Mutating a nanobody against small nuclear ribonucleoprotein G

The target is small nuclear ribonucleoprotein G from amniotes, one of the Sm proteins of the spliceosome. The site lies mostly on its beta strands, where hydrophobic side chains sit among charged ones and backbone groups are open to hydrogen bonding.

Target sequence: MSKAHSPELKKFMDKKLSLKLNGGRHVQGILRGFDPFMNLVIDECVEMATSGQQNNISMVVIRGNSIIMLEALEKV

Starting nanobody: QLQLVESGGGLVQAGGSMRLSCAASRNFDIPYGGWHRQAPGKQRELVAKIFDGETSYADSVKGRFTISRDNTKNTVYLQMNSLKVEDTAVYYCAAASRESGRGYWGQGTQVTVSS

A model of the two together, with the target as the first chain:
Amino acid sequence: MSKAHSPELKKFMDKKLSLKLNGGRHVQGILRGFDPFMNLVIDECVEMATSGQQNNISMVVIRGNSIIMLEALEKV
Amino acid sequence: QLQLVESGGGLVQAGGSMRLSCAASRNFDIPYGGWHRQAPGKQRELVAKIFDGETSYADSVKGRFTISRDNTKNTVYLQMNSLKVEDTAVYYCAAASRESGRGYWGQGTQVTVSS
Repeated sequence: MSKAHSPELKKFMDKKLSLKLNGGRHVQGILRGFDPFMNLVIDECVEMATSGQQNNISMVVIRGNSIIMLEALEKV
Repeated sequence: QLQLVESGGGLVQAGGSMRLSCAASRNFDIPYGGWHRQAPGKQRELVAKIFDGETSYADSVKGRFTISRDNTKNTVYLQMNSLKVEDTAVYYCAAASRESGRGYWGQGTQVTVSS
């Protein structure tokens, strides 16, 4: 049921996000989905600390327990 | 490694229908499935996605395309109706694995809509 999900995450759907992760990692990408445990499916993911975009189509799953901070890079 | 194989593409007349299939080599551990497409000279665009039973579609295909998933066959489908010449593209399926933390793409299947 949609009430079990975080309402804040729904407003970020299909928006480009910046994510600060454990271990000092920082990624950006487009939110495509999430579950109640804040596992996020991120499309077009690029890690910000190591390089520019070499292969700009990648999809990853970010585990909720790895997320320190999340912000939209677009108007929400 | 999760492998994705698209099938069902080909040549179809405008106004026709076609169903694409994306078979996975093992069970999905994340309830995500997506279809993207790339027309010649254009960027790859999301066409449809399904996550935890909820679906969404690009505006250009709403009402014509339906994404669905059959977990017993490890397969995601894209039913395409009322096809237009503008739907001509290579169609790619996408899935994600919680275990690996990665998304996966199929090799693509060509859909060509003739007038």

Every structure and binding outcome here is a computed prediction, with no measurement behind it. Residues are numbered sequentially along each chain, not by an antibody scheme, and belong to the binder unless marked as the target's. The starting nanobody meets the site with its three variable loops, CDR1 to CDR3, and part of its framework. Each variant is compared with its parent, the best design so far, and mutations carry forward only when a variant replaces that parent.

Ala94Met + Gly101Val changes two CDR3 residues: Ala94 rests against target Met59, and Gly101 forms a backbone hydrogen bond with target Val61. The pair is predicted to diminish binding greatly. No reliable pose emerges, perhaps because one of the larger side chains crowds the interface.

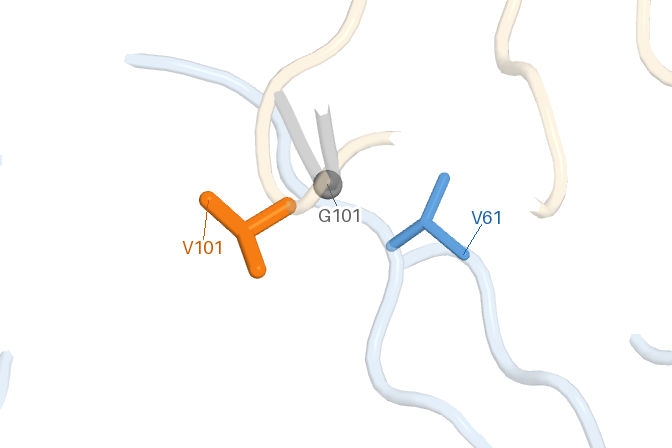
Gly101Val is shown near target Val61, with the old residue in gray, the new in orange and the target in blue. Throughout, dashed lines are the polar contacts of just the one model drawn; the discussion ignores those that don't recur across predictions.

In Asp52Gln + Arg102Ile, the CDR2 aspartate has no steady partner, while the CDR3 arginine grazes target Met59, Val60 and Val61. The predicted effect is negative. The binder's placement becomes uncertain, which such faint contacts do not explain.

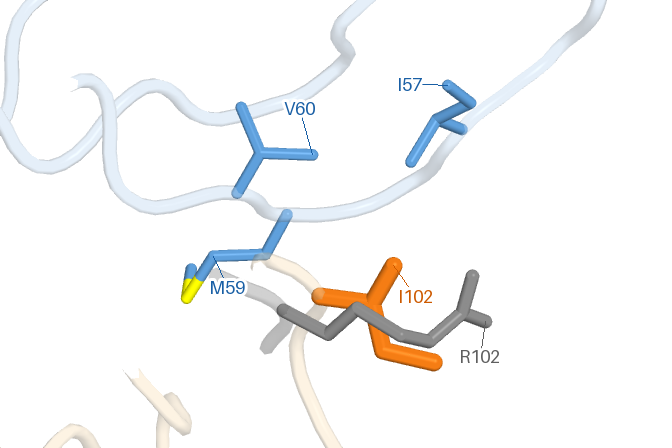
Arg102Ile is shown beside target Ile57, Met59 and Val60.

Phe51Leu + Gly103Pro replaces a CDR2 ring lying on target Gly33, Phe34, Asp35 and Val41, and a CDR3 glycine bonded to the backbone of target Met59. Predicted binding diminishes, and no pose is dependable. Leucine may cover less surface, or proline may disturb the backbone pairing.

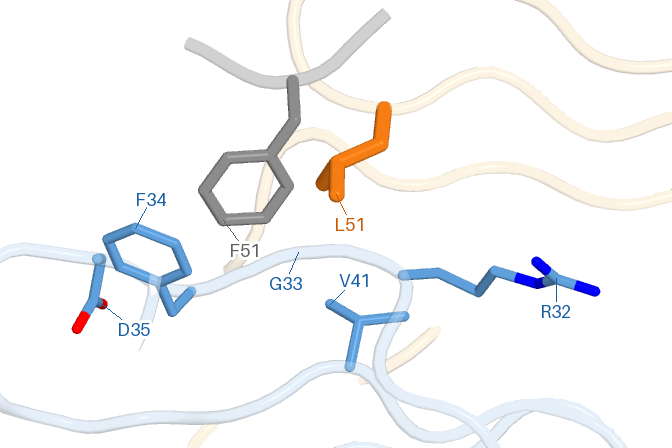
Phe51Leu is shown with target Gly33, Phe34, Asp35 and Val41.

Arg102Ile + Gly103Ile alters the lightly touching arginine and the glycine paired with target Met59. This is predicted to diminish binding. The pose is unresolved; bulk at 103 could be responsible, but Arg102Ile appears in an earlier unfavorable pair too.

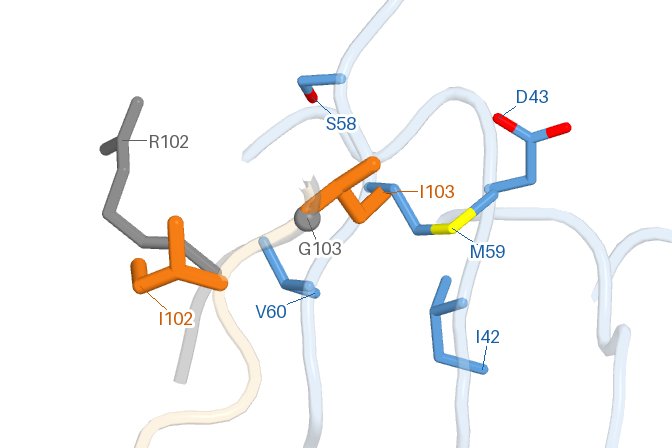
Arg102Ile + Gly103Ile is overlaid on the parent's pose near target Ser58, Met59 and Val60.

Arg98Leu + Gly101Pro acts on CDR3, where Arg98 hydrogen-bonds through its backbone to target Arg63, bringing two positive charges close, and Gly101 pairs with target Val61. The predicted effect is positive, and this variant becomes the parent. Both bonds persist and Leu98 packs against target Asn39 and Arg63, although binder Lys49 loses a hydrogen bond to the backbone of target Arg32. Leucine probably relieves repulsion and proline may stiffen the loop, but their contributions cannot be separated.

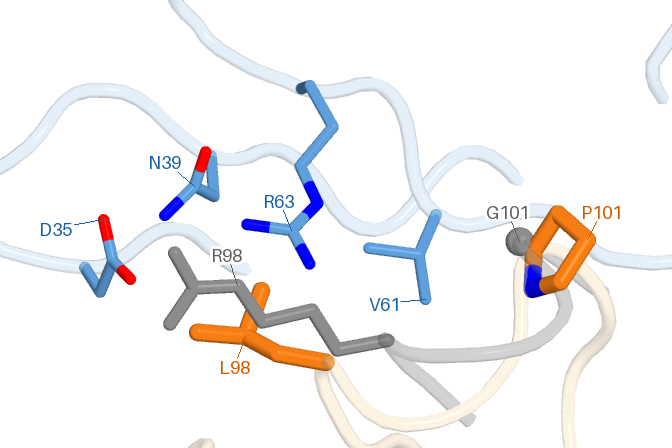
Arg98Leu + Gly101Pro is shown with target Asn39, Val61 and Arg63.

Tyr32Gln + Ser97Gly removes a CDR1 ring set against target Arg32, Val41 and Met59, and a CDR3 serine that brushes target Val61. Predicted binding diminishes sharply, leaving no convincing pose. Polar glutamine is plausibly a poor match for this largely hydrophobic patch.

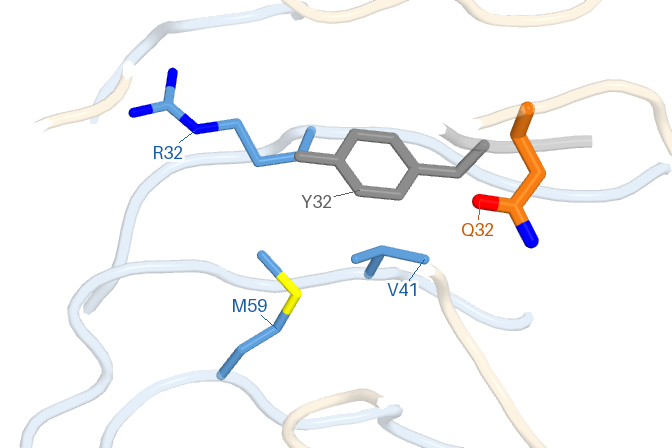
Tyr32Gln is overlaid on the parent's pose beside target Arg32, Val41 and Met59.

In Lys49Trp + Gly103Tyr, the CDR2 lysine forms a salt bridge with target Asp14 and touches target Met13 and Arg32, while the glycine pairs with target Met59. The predicted effect is strongly negative. The binder finds no clear placement, possibly because tryptophan cannot form the salt bridge or the two rings lack room.

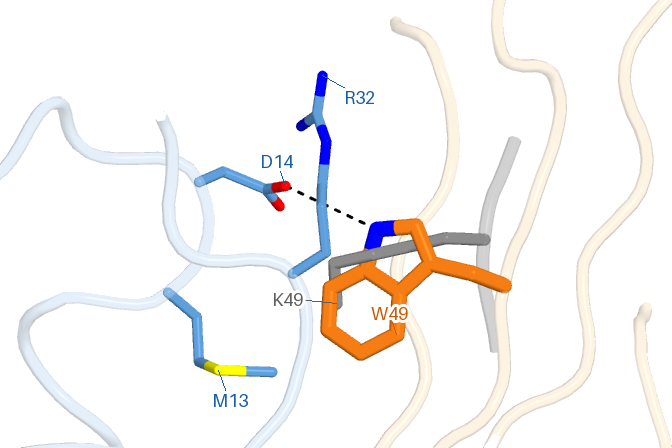
Lys49Trp is shown with target Met13, Asp14 and Arg32.

Ser97Asp + Ser100Gly changes two CDR3 serines that only skim target Val61. It is predicted to diminish binding. The new residues remain peripheral and Lys49 regains its hydrogen bond, but Ile30 leaves target Val41 and Val61, and Phe51 leaves target Met13. The cost may therefore be indirect, through lost packing.

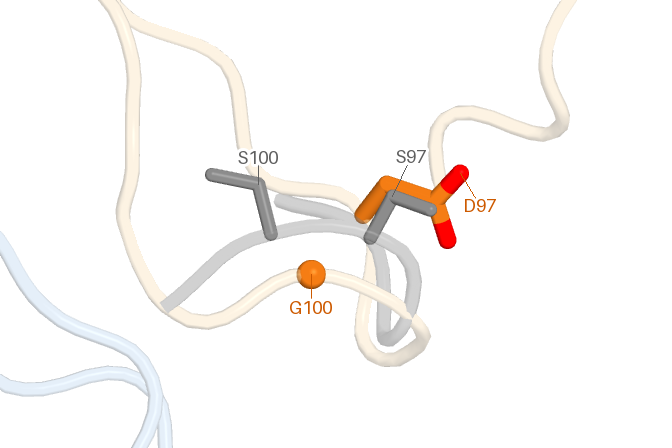
Ser97Asp + Ser100Gly is shown with no target residue near enough to draw.

Tyr32Leu + Arg102Ala replaces the ring on target Arg32, Val41 and Met59, and the arginine now grazing target Ile57, Met59 and Val60. A large negative effect is predicted, with no trustworthy pose. Hydrophobicity alone may not suffice at 32, though losing the arginine could also matter.

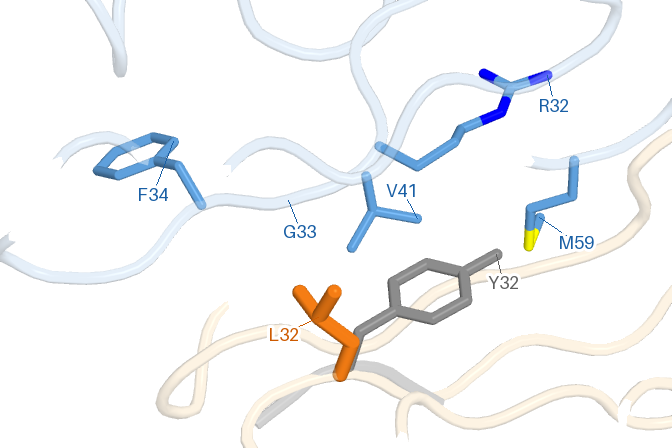
Tyr32Leu is overlaid on the parent's pose near target Arg32, Val41 and Met59.

Ala96Trp + Ser100Tyr enlarges two CDR3 residues, the alanine sitting against target Val41 and the serine lightly touching target Val61. Binding is predicted to diminish greatly. The complex is poorly defined, and one likely cause is that tryptophan cannot fit the alanine's space.

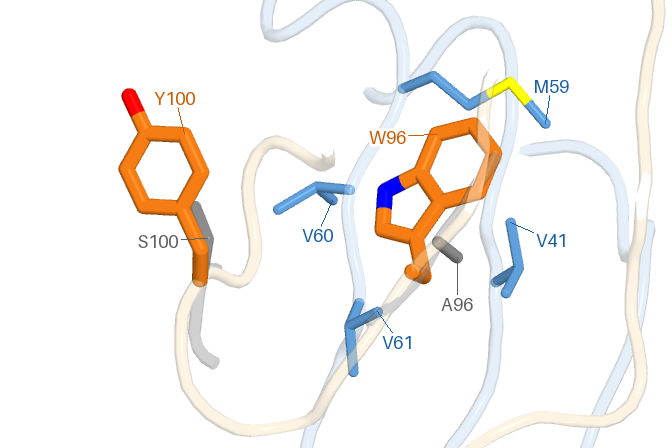
Ala96Trp + Ser100Tyr is shown with target Val41, Met59, Val60 and Val61.

In Ile30Phe + Ala94Asp, the CDR1 isoleucine contacts target Val41 and Val61, and the alanine contacts target Met59. The predicted effect is negative. Phe30 reaches target Phe34, Asp35, Asn39 and Val41, while Asp94 stays on the methionine. Placing a charge against that nonpolar side chain may outweigh anything the ring adds.

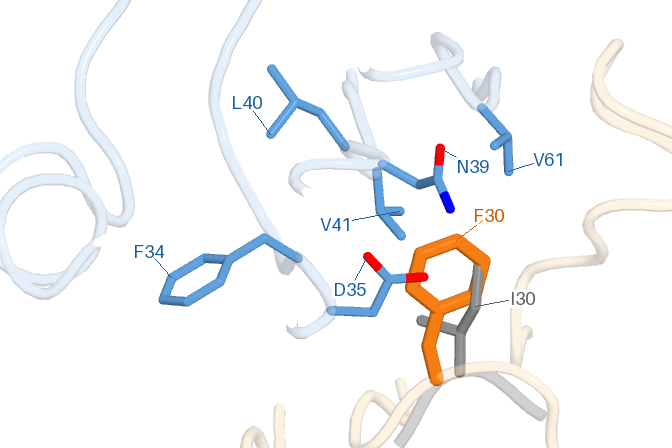
Ile30Phe is shown among target Phe34, Asp35, Asn39 and Val41.

Ser97Phe + Arg102Gln swaps two marginal residues, one near target Val61 and the other near target Ile57, Met59 and Val60. Predicted binding is essentially unchanged, so the parent stays. Both replacements remain marginal, and changes elsewhere may cancel out: for example, Phe51 gains target Asp35 and Val41 as Ile30 loses its packing.

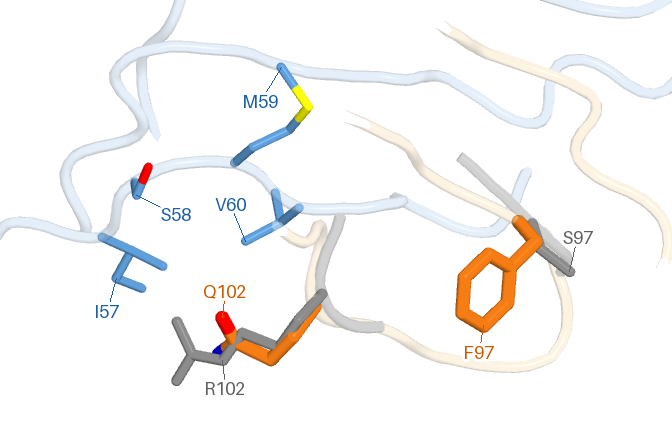
Ser97Phe + Arg102Gln is shown with target Ile57, Ser58, Met59 and Val60.

Pro31Leu + Tyr32Met changes neighbors in CDR1, a proline without steady contacts and the tyrosine on target Arg32, Val41 and Met59. The pair is predicted to boost binding and is carried forward. Leu31 takes up target Val41 as Ile30 withdraws, and Met32 keeps the tyrosine's partners. Hydrogen bonds form from His36 to target Asp43 and from Lys49 to the backbone of target Arg32. The gain may reflect new packing at 31, with flexible methionine standing in for the ring.

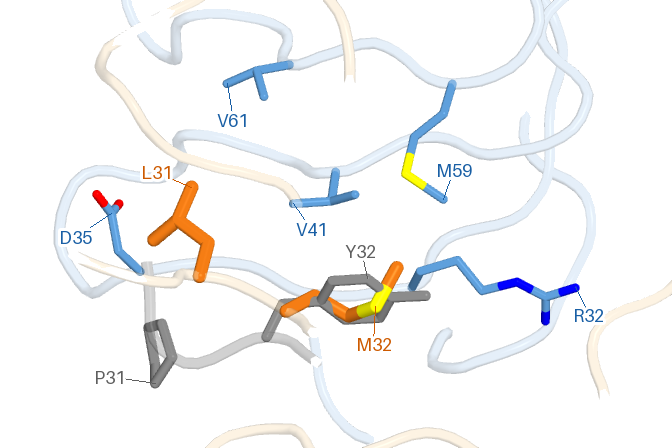
Pro31Leu + Tyr32Met is shown with target Arg32, Val41 and Met59.

Lys49Asp + Leu98Tyr replaces the lysine bridging to target Asp14 and the leucine against target Asn39 and Arg63. Its predicted effect is strongly negative, and no pose is credible. Reversing the charge probably turns attraction into repulsion, although the tyrosine may contribute.

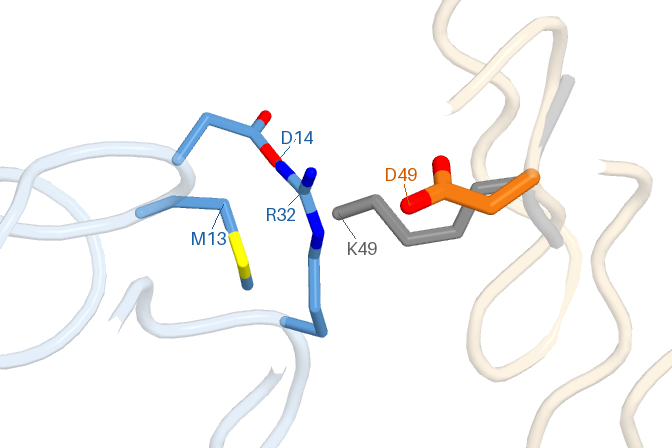
Lys49Asp is overlaid on the parent's pose beside target Met13, Asp14 and Arg32.

Phe51Tyr + Gly103Ser alters the ring now on target Met13, Gly33 and Phe34, and the glycine paired with target Met59. Predicted binding diminishes. Yet the old contacts survive, and Tyr51 and Ser103 add hydrogen bonds to the backbones of target Phe34 and Met59, respectively. The contacts do not explain the loss, though stripping water from hydroxyl groups can cost more than new bonds repay.

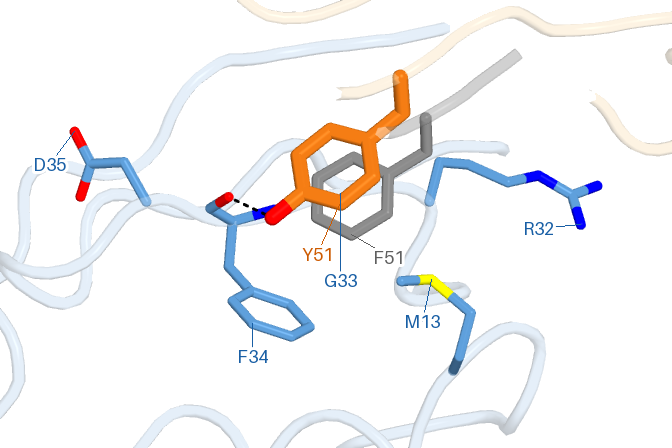
Phe51Tyr is shown with target Met13, Gly33 and Phe34.

In Ala94Arg + Arg102Asn, both original residues make only glancing contact with target Met59, the arginine also with target Ile57 and Val60. This is predicted to diminish binding greatly. Arg94 bonds to the methionine's backbone, but the pose shifts, separating Leu31 from target Val41, Met32 from target Arg32 and His36 from target Asp43. Accommodating a long side chain at 94 may displace the binder.

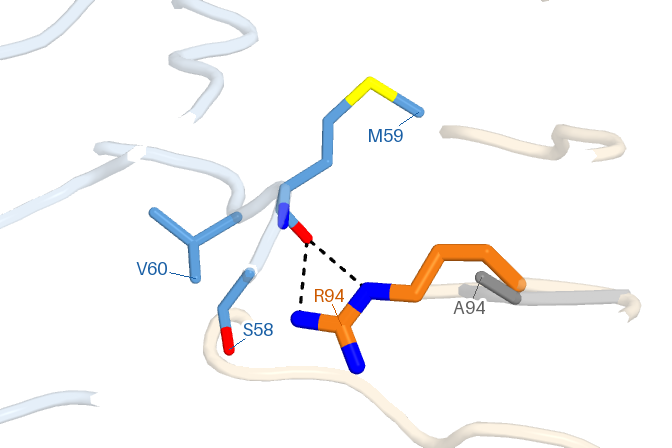
Ala94Arg is shown near target Ser58, Met59 and Val60, with the parent overlaid on the new pose.

Phe51Lys + Arg102Lys replaces the ring covering target Met13, Gly33 and Phe34, along with the peripheral arginine. The predicted effect is large and negative, with no settled pose. Since position 102 keeps its charge, lost aromatic packing at 51 seems the likelier cause.

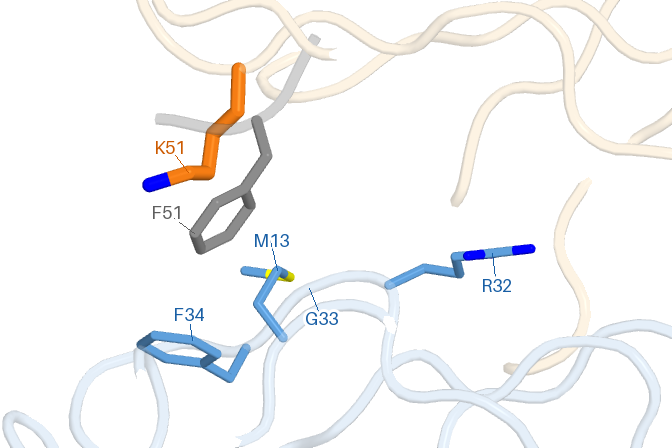
Phe51Lys is overlaid on the parent's pose near target Met13, Gly33 and Phe34.

Leu31Phe + Met32Tyr changes the leucine on target Val41 and the methionine on target Arg32, Val41 and Met59. It is predicted to boost binding and replaces the parent. Phe31 spans target Phe34, Asp35 and Val41, while Tyr32 keeps the methionine's partners. Lys49 gains target Met13 and Asp52 gains target Asp35, although His36 loses its hydrogen bond and Ala96 and Trp105 lose packing. Two adjacent rings may cover this surface more fully, but neither is tested alone.

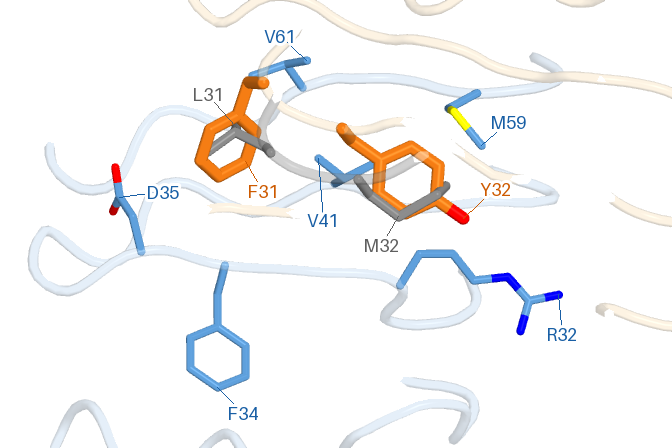
Leu31Phe + Met32Tyr is shown with target Arg32, Phe34, Asp35, Val41 and Met59.

This variant is the best overall and is predicted to bind far better than the start, from which it differs by Pro31Phe + Arg98Leu + Gly101Pro. Its interface is modelled with confidence.

Final nanobody: QLQLVESGGGLVQAGGSMRLSCAASRNFDIFYGGWHRQAPGKQRELVAKIFDGETSYADSVKGRFTISRDNTKNTVYLQMNSLKVEDTAVYYCAAASLESPRGYWGQGTQVTVSS

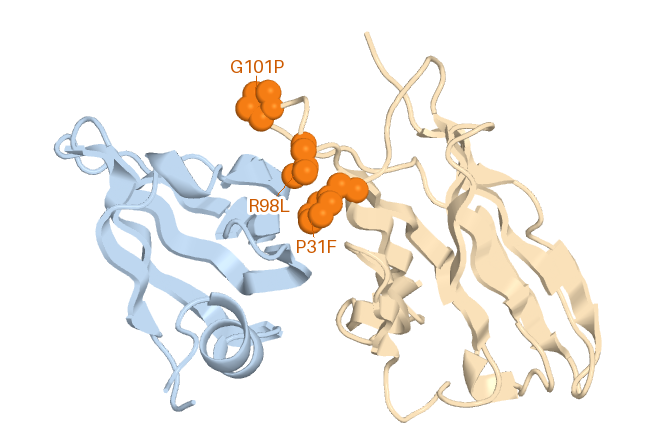
The whole final complex shows the target in pale blue, the binder in pale orange and the side chains that differ from the start as orange spheres.

Against this target, the predictions favor aromatic packing: Phe31 and Tyr32 around target Val41, and Phe51 on target Met13, Gly33 and Phe34. Methionine also appears workable at 32. They favor a positive Lys49 opposite target Asp14 and a neutral, hydrophobic Leu98 beside target Arg63. In CDR3, Pro101 and Gly103 pair with the backbone of target Val61 and Met59, with a small Ala94 alongside.

Because the mutations come in pairs, single-position preferences remain inferences. With that caution, the predictions argue against bulk at 94, 96 or 103, charge at 51 or 94, glutamine or leucine at 32, and loss of the salt bridge at 49. Extra hydrogen bonds alone do not ensure better predicted binding.